# A Nanobody Against an SMI1/KNR4 Family Protein

The starting design is a 124-residue nanobody that sets all three of its complementarity-determining regions (CDRs) against the β-strands and neighbouring loops of its target, an SMI1/KNR4 family protein.

Target sequence: MVSTLTPLESAVLEALLQPSGDPFDALRQQLAHASVAKREFSGVGFFTHFSLPTDARIRRDLSDCQLGSIGADIAGLQHGAGFLLFVRDGVVSFLEGFSYDEPWPAEVKEFRVYAHQTI

Starting nanobody: QVQLQESGGGLVQPGGSLRLSCAASGRTSSILFMGWFRQAPGKGREFVASIYMRGDWTDYTDSVKGRFTISRDNAKNTMYLQMNNLKPEDTATYYCARLLVGVGGIDKDGASHWGQGTQVTVSS

In silico complex, binder last:
């Protein structure tokens, strides 16, 4: 089972999946059973890939989508960060976090997540 | 301010190919998703394909899967649509667009910015 989510990842995923109903209920249940397969860093952000290798709750009726209603203020970033959760083939695929034209901090120590309408 | 400019349309026989380009200028660093839409005479605009500009993610409407390929060149701030095996039903004005992501995902029925359109005509 699971490699740990970072505090930032946990806060972002909780906020992104706060609404009730589908796809949020289904994705929340999937993430409860998921593990972190790998993390990649891009210089301006990260990709956290999930694995659902067992009989987790795949929902083939879910459309492919990208959820992106959550940003964060992060120490070291003047313009904050955005996040996208990618869903394909009825299952969570990866979470991406990214800055806006700034190097990603070596360590994320202090942050505050917030909701925004669109990005 | 973002500006979008399409090119590459034309007249082609059924079975032929065209490559559309969409050059983005202005404040392009804020663009996450771009897409292609098309509008045939007497019909509304319909989604064709979308691409994530910061990573590997594409989406296509069913009628073009396997025939159309969307791609990008971030060094040029340009998105492309390679259209192969064209059919008369592909005849339309093609628009590039900047797409927004909200609480429920991408809004395929609307975009924040549109290009002027480029005509694709597939005729015997």
């Amino acid at each position: 089972m699971v490699s740990t989510l970072t505090p930032l990842e946990s806060a972002v995923l909780e906020a992104l999946l706060q609404p009730s109903g589908d796809p949020f209920d289904a994705l929340r249940q999937q993430l409860a059973h998921a593990s972190v397969a790998k993390r990649e860093f891009s210089g301006v952000g990260f990709f956290t890939h999930f694995s659902l290798p067992t009989d987790a709750r795949i929902r083939r009726d879910l459309s492919d989508c990208q959820l992106g209603s959550i940003g964060a203020d992060i120490a070291g970033l003047q313009h904050g960060a955005g996040f996208l959760l990618f869903v394909r083939d009825g299952v969570v695929s990866f979470l991406e976090g990214f800055s806006y034209d700034e190097p990603w901090p070596a360590e994320v120590k202090e942050f505050r997540v917030y909701a925004h309408q669109t990005i | 301010q973002v500006q979008l400019q399409e090119s590459g349309g034309g007249l082609v026989q059924p079975g032929g190919s065209l490559r559309l380009s969409c050059a983005a200028s202005g404040r392009t660093s804020s663009i996450l998703f771009m897409g292609w839409f098309r509008q045939a005479p007497g019909k509304g605009r319909e989604f064709v394909a979308s691409i994530y500009m910061r990573g590997d993610w594409t989406d296509y409407t069913d009628s073009v899967k396997g025939r159309f390929t969307i791609s990008r060149d971030n060094a040029k701030n340009t998105m492309y649509l390679q259209m192969n095996n064209l059919k008369p039903e592909d005849t339309a004005t093609y628009y590039c667009a900047r797409l927004l992501v909200g609480v429920g995902g991408i809004d395929k029925d609307g975009a924040s910015h549109w290009g002027q359109g480029t005509q694709v005509t597939v005729s015997s």

Residues are numbered sequentially along each chain, without an antibody numbering scheme. All structures and binding outcomes described here come from computational prediction, and none is measured.

The binder's Phe33, Tyr52 and Trp57 gather around a hydrophobic patch formed by target Leu84, Phe86 and Phe94. Binder Leu32 and Arg54 rest on target Phe98, while Val101 in CDR3 makes a backbone hydrogen bond with the target's terminal Ile119. Each step mutates the best design so far, called the incumbent, and is compared with it.

## The rim of the interface

Step 1. With lysine in place of Ser29, the complex shows essentially unchanged predicted binding. A hydrogen bond to target Asp101 becomes a salt bridge, whose benefit may be offset by the cost of desolvating and ordering a long side chain. Serine stays.

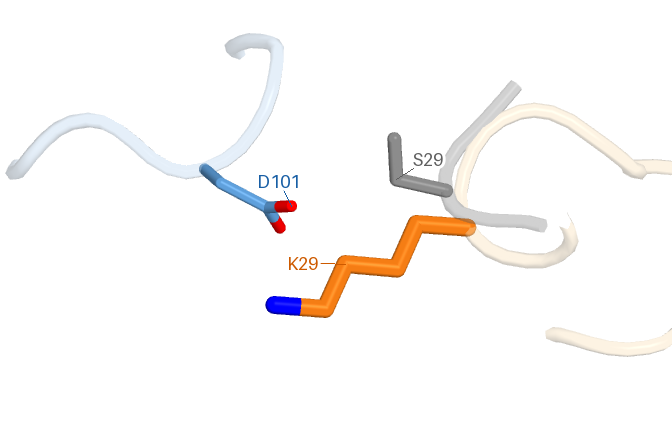
Lysine in place of Ser29 beside target Asp101, with the old side chain gray, the new one orange and the target blue. The close-ups each come from a single predicted structure, whose polar contacts are dashed; the description keeps to bonds found in a majority of the models.

Step 2. Swapping in aspartate in place of Gly104 is expected to leave the nanobody an equally good binder. Glycine grazes target Leu67, and aspartate only brushes that residue and target Phe24. The backbone of binder Asp56 gains a hydrogen bond to target Arg88, to no evident advantage, and the mutation is dropped.

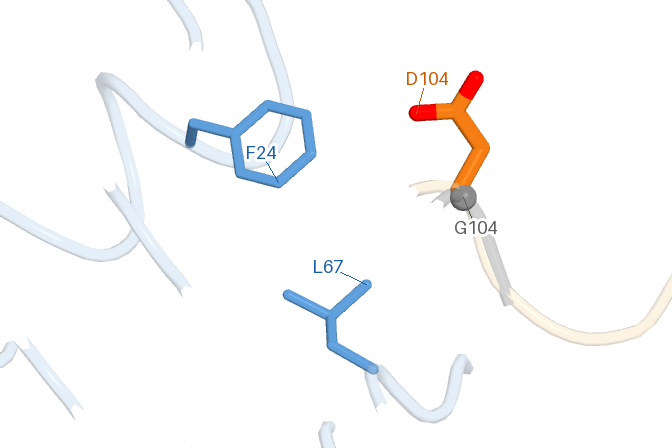
Aspartate in place of Gly104, with target Phe24 and Leu67.

Step 3. Assessed with asparagine in place of Gly105, the binder is predicted to fall far short of the incumbent. Gly105 only skims target Gln66 and Leu67, yet the variant cannot be placed reliably on the target. Such light contacts do not explain the loss; perhaps the loop needs glycine's backbone freedom.

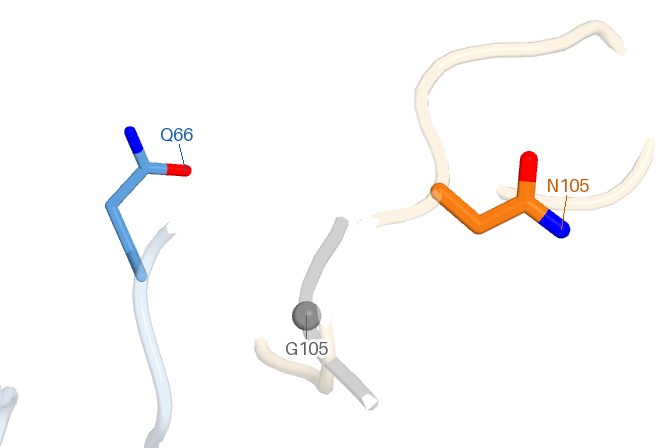
Asparagine in place of Gly105, overlaid on the earlier pose near target Gln66.

## The hydrophobic strands and target Phe98

Step 4. Modelling suggests that, with serine in place of Phe33 and threonine in place of Val101, the binder loses much of its affinity. Phe33 ordinarily lies against target Gln66, Leu84 and Phe86, and Val101 against target Leu67 and Leu84. The variant has no dependable binding mode. Hydroxyl groups probably suit this largely nonpolar surface poorly, although the two effects cannot be separated.

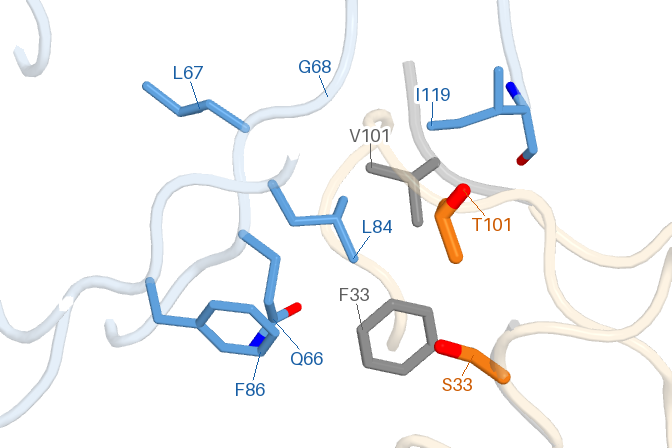
Serine in place of Phe33 and threonine in place of Val101, overlaid on the earlier pose with target Leu67, Leu84 and Phe86.

Step 5. With alanine in place of Ser29 and lysine in place of Leu32, the complex shows impaired predicted binding. Alanine gives up the hydrogen bond to target Asp101, and lysine keeps target Phe98 but loses Ile119. Binder Arg54 also leaves target Phe98. A new backbone hydrogen bond between binder Gly105 and target Gln66 apparently fails to compensate.

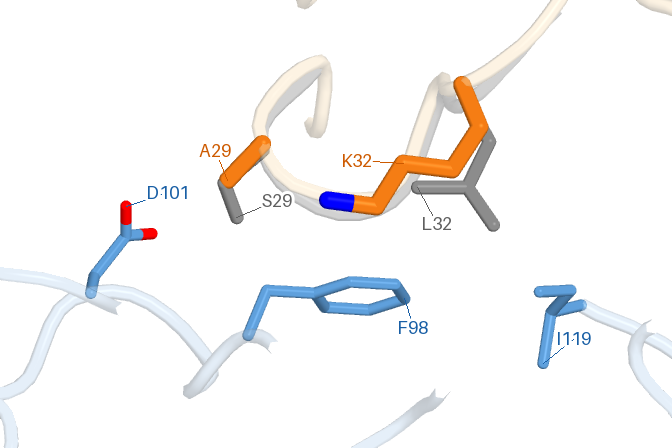
Alanine in place of Ser29 and lysine in place of Leu32, with target Phe98, Asp101 and Ile119.

Step 6. Isoleucine in place of Leu32 is expected to make the nanobody a weaker binder. Like lysine, it meets target Phe98 but no longer packs against Ile119. Since leucine and isoleucine are hydrophobic isomers, the likely issue is shape: branching nearer the backbone may prevent one side chain from spanning both partners. The starting design remains the incumbent.

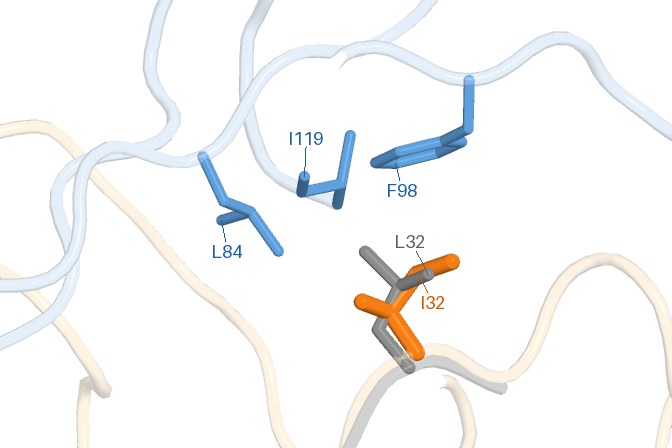
Isoleucine in place of Leu32, with target Leu84, Phe98 and Ile119.

## CDR2 around target Phe47 and Glu96

Step 7. With arginine in place of Gly55, the binder is predicted to outperform the incumbent. Glycine has no lasting contact, whereas arginine forms a salt bridge with target Glu40 and lies against target Phe47. Reaching this unused surface seems to outweigh the loss of packing between binder Trp57 and target Gln66. The mutation is carried forward.

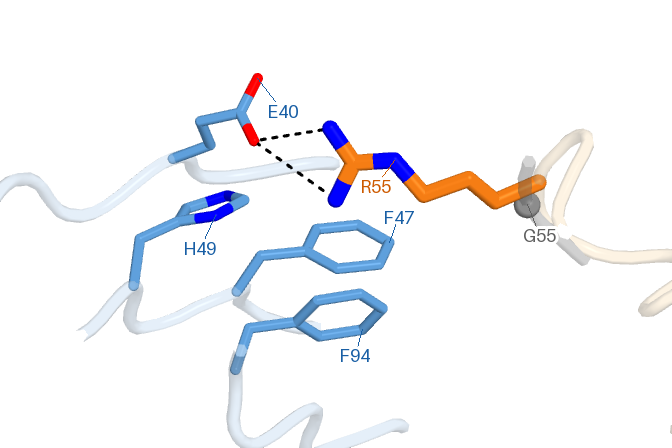
Arginine in place of Gly55, with target Glu40, Phe47, His49 and Phe94.

Step 8. Modelling suggests that histidine in place of Tyr52 costs the binder a great deal of affinity. Tyrosine does two jobs, covering target Leu84, Phe86 and Glu96 while hydrogen bonding to that glutamate. Histidine, shorter and more polar, probably cannot do both, and no convincing complex emerges.

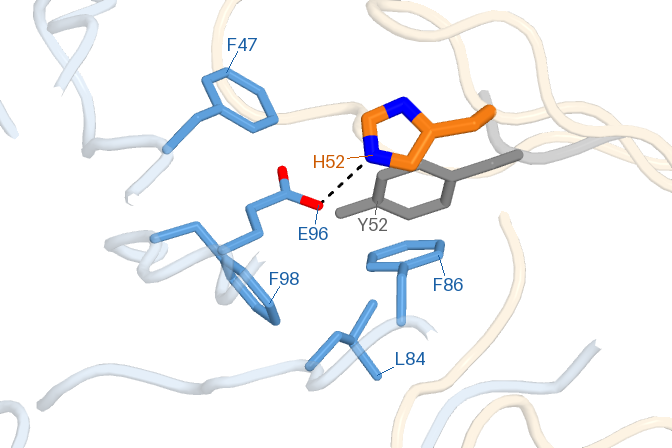
Histidine in place of Tyr52, with target Leu84, Phe86, Glu96 and Phe98.

Step 9. With leucine in place of Arg54, the complex shows severely impaired predicted binding. Arginine lies on target Phe98, while the leucine variant has no trustworthy placement. Hydrophobicity alone appears insufficient here; arginine's flat, charged tip may suit an aromatic ring with the target's acidic Glu96 nearby.

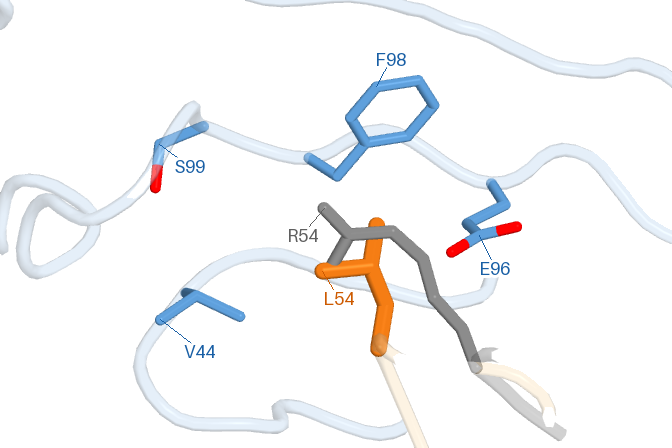
Leucine in place of Arg54, with target Val44, Glu96, Phe98 and Ser99.

Step 10. Swapping in isoleucine in place of Arg55 and leucine in place of Ile106 is expected to give a stronger binder. Ile55 surrenders the salt bridge to target Glu40 but packs against both Phe47 and Phe94, so that charge pair appears dispensable. Where Ile106 merely grazes target Gln66, Leu106 makes a backbone hydrogen bond with it. Binder Val103 meanwhile loses its packing on target Ser69. Either mutation could be responsible for the gain, and both enter the incumbent.

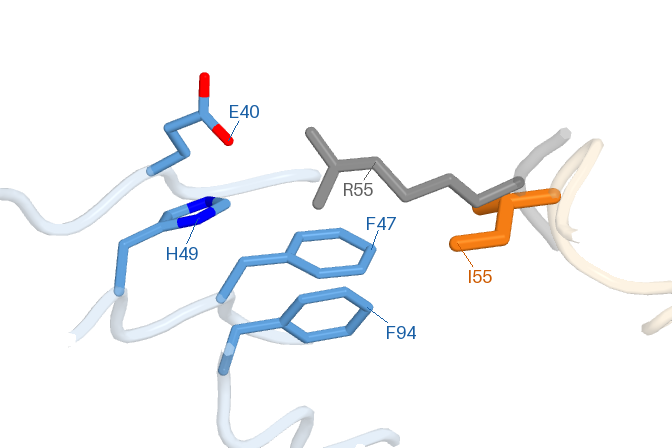
Isoleucine in place of Arg55, with target Glu40, Phe47, His49 and Phe94.

Step 11. Assessed with serine in place of Arg54, the binder is predicted to underperform the incumbent. In this incumbent, Arg54 forms a salt bridge with target Glu96 besides covering Phe98. Serine retains only a faint touch on the glutamate, which supports the inference that length and charge matter here.

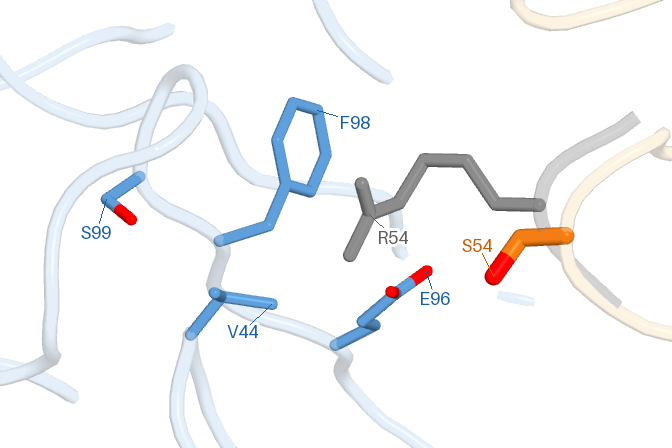
Serine in place of Arg54, with target Val44, Glu96, Phe98 and Ser99.

Step 12. Modelling suggests that, with histidine in place of Tyr52 and tyrosine in place of Leu99, affinity falls steeply. Leu99 has only marginal contact with target Ile119, and the variant's position on the target is uncertain. The histidine alone produces a similar result in step 8, so Tyr99 offers no rescue, though its own effect is unknown.

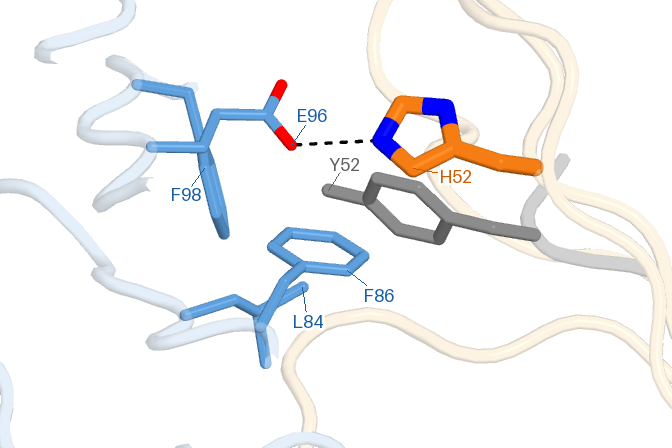
Histidine in place of Tyr52, with target Leu84, Phe86, Glu96 and Phe98.

## The aromatic contacts

Step 13. With tyrosine in place of Leu32, the complex shows improved predicted binding. Unlike lysine and isoleucine, tyrosine preserves packing on both target Phe98 and Ile119, and it also reaches target Tyr100. Its broad ring plausibly bridges these residues better than leucine can. Binder Leu106 gains packing against target Gln66 as well, and this variant becomes the incumbent.

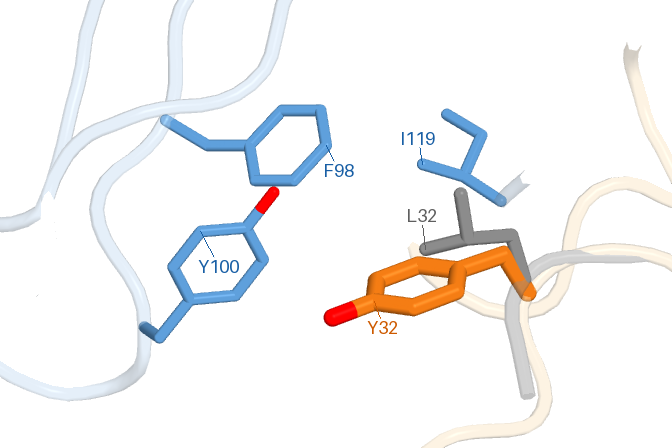
Tyrosine in place of Leu32, with target Phe98, Tyr100 and Ile119.

Step 14. Tryptophan in place of Tyr52, together with valine in place of Gly105, is expected to leave a far weaker binder. No reliable arrangement of the complex is found. Tryptophan lacks the hydroxyl suited to target Glu96 and may crowd Leu84 and Phe86, while valine could restrict the loop beside target Gln66 and Leu67. Both positions are sensitive in earlier steps, so neither can be singled out.

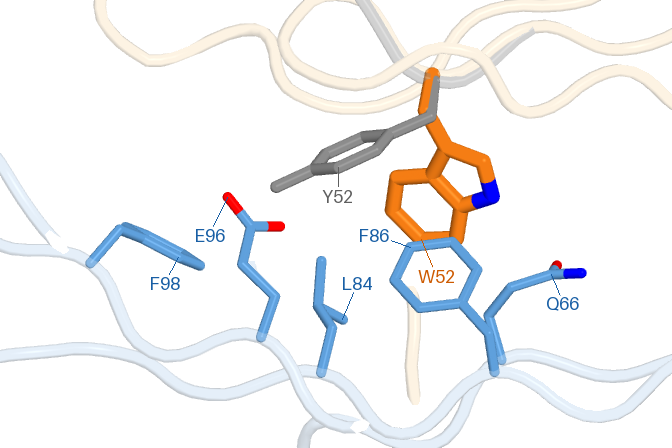
Tryptophan in place of Tyr52, overlaid on the earlier pose with target Leu84, Phe86 and Glu96.

## CDR3 and the target's C-terminus

Step 15. With proline in place of Leu100 and leucine in place of Lys108, the binder is predicted to underperform the incumbent. Binder Leu100 packs against target Thr118, but proline only skims Thr118 and Ile119. Leu108 loses lysine's slight contact with target Asp64. Lost packing, a stiffer backbone or the missing charge could each contribute.

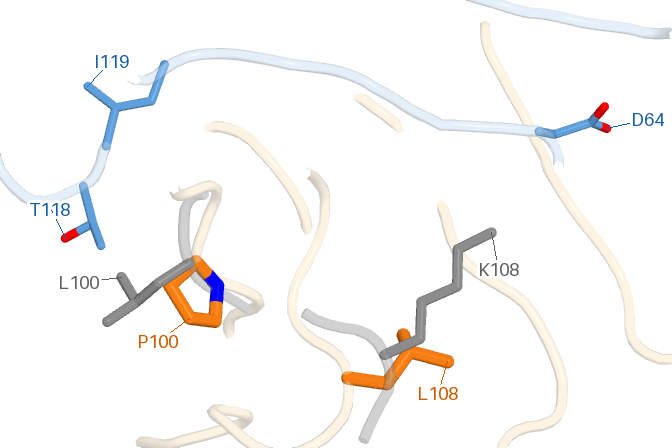
Proline in place of Leu100 and leucine in place of Lys108, with target Asp64, Thr118 and Ile119.

Step 16. Modelling suggests that phenylalanine in place of Gly102 brings a large loss of affinity. Glycine sits lightly against target Gly68, Ser69, Gln117 and Thr118. The new ring packs on that threonine, but binder Leu100 loses its hold there, and binder Val101 comes away from target Leu67 and Gly68. The added bulk seems to win one contact by dislodging its neighbours.

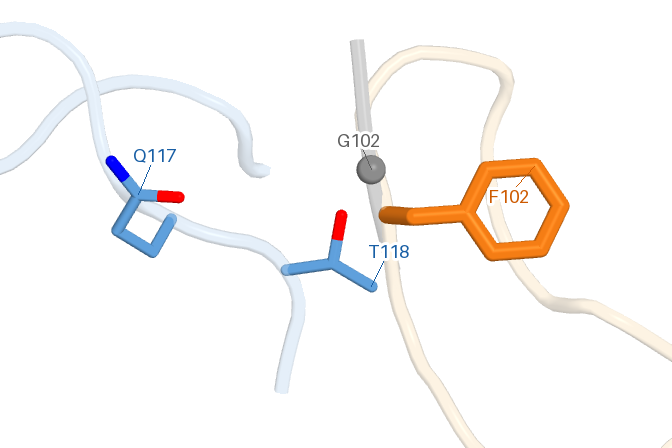
Phenylalanine in place of Gly102, with target Gln117 and Thr118.

Step 17. With tryptophan in place of Val101, the complex shows greatly impaired predicted binding. Valine nestles among target Leu67, Gly68, Leu84 and Ile119 and hydrogen bonds to the last through its backbone. The variant finds no well-defined position, probably because the indole is too large for this recess.

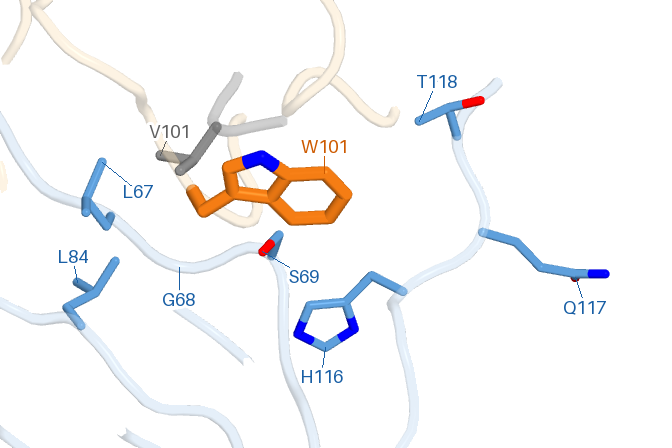
Tryptophan in place of Val101, with target Leu67, Gly68, Leu84 and Thr118.

## The interface as a whole

The best design is the incumbent from step 13, with tyrosine in place of Leu32, isoleucine in place of Gly55 and leucine in place of Ile106. It is predicted to bind far better than the starting design, although confidence in its modelled interface is moderate.

Final nanobody: QVQLQESGGGLVQPGGSLRLSCAASGRTSSIYFMGWFRQAPGKGREFVASIYMRIDWTDYTDSVKGRFTISRDNAKNTMYLQMNNLKPEDTATYYCARLLVGVGGLDKDGASHWGQGTQVTVSS

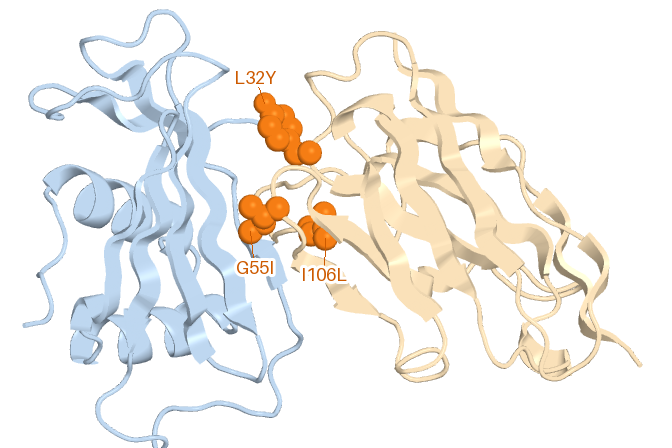
The final complex, with the target pale blue, the binder pale orange and the side chains that differ from the start as orange spheres.

The predictions favor an aromatic core of binder Phe33, Tyr52 and Trp57 over target Leu84, Phe86 and Phe94. Beside it, target Glu96 takes a hydrogen bond from binder Tyr52 and a salt bridge from Arg54. Binder position 32 does best with a tyrosine spanning target Phe98, Tyr100 and Ile119, and position 55 with a side chain that reaches target Phe47. In CDR3, the favored arrangement has a compact hydrophobic residue at 101, leucine at 100, and backbone hydrogen bonds from 101 and 106 to target Ile119 and Gln66.

The predictions disfavor replacing binder Tyr52 or Arg54, making positions 33 and 101 polar together, putting large rings at 101 or 102, and giving up Gly105. Added charge at 29 or 104 makes little difference. The predicted gains come from extending contact onto adjacent target surface while leaving the core residues in place.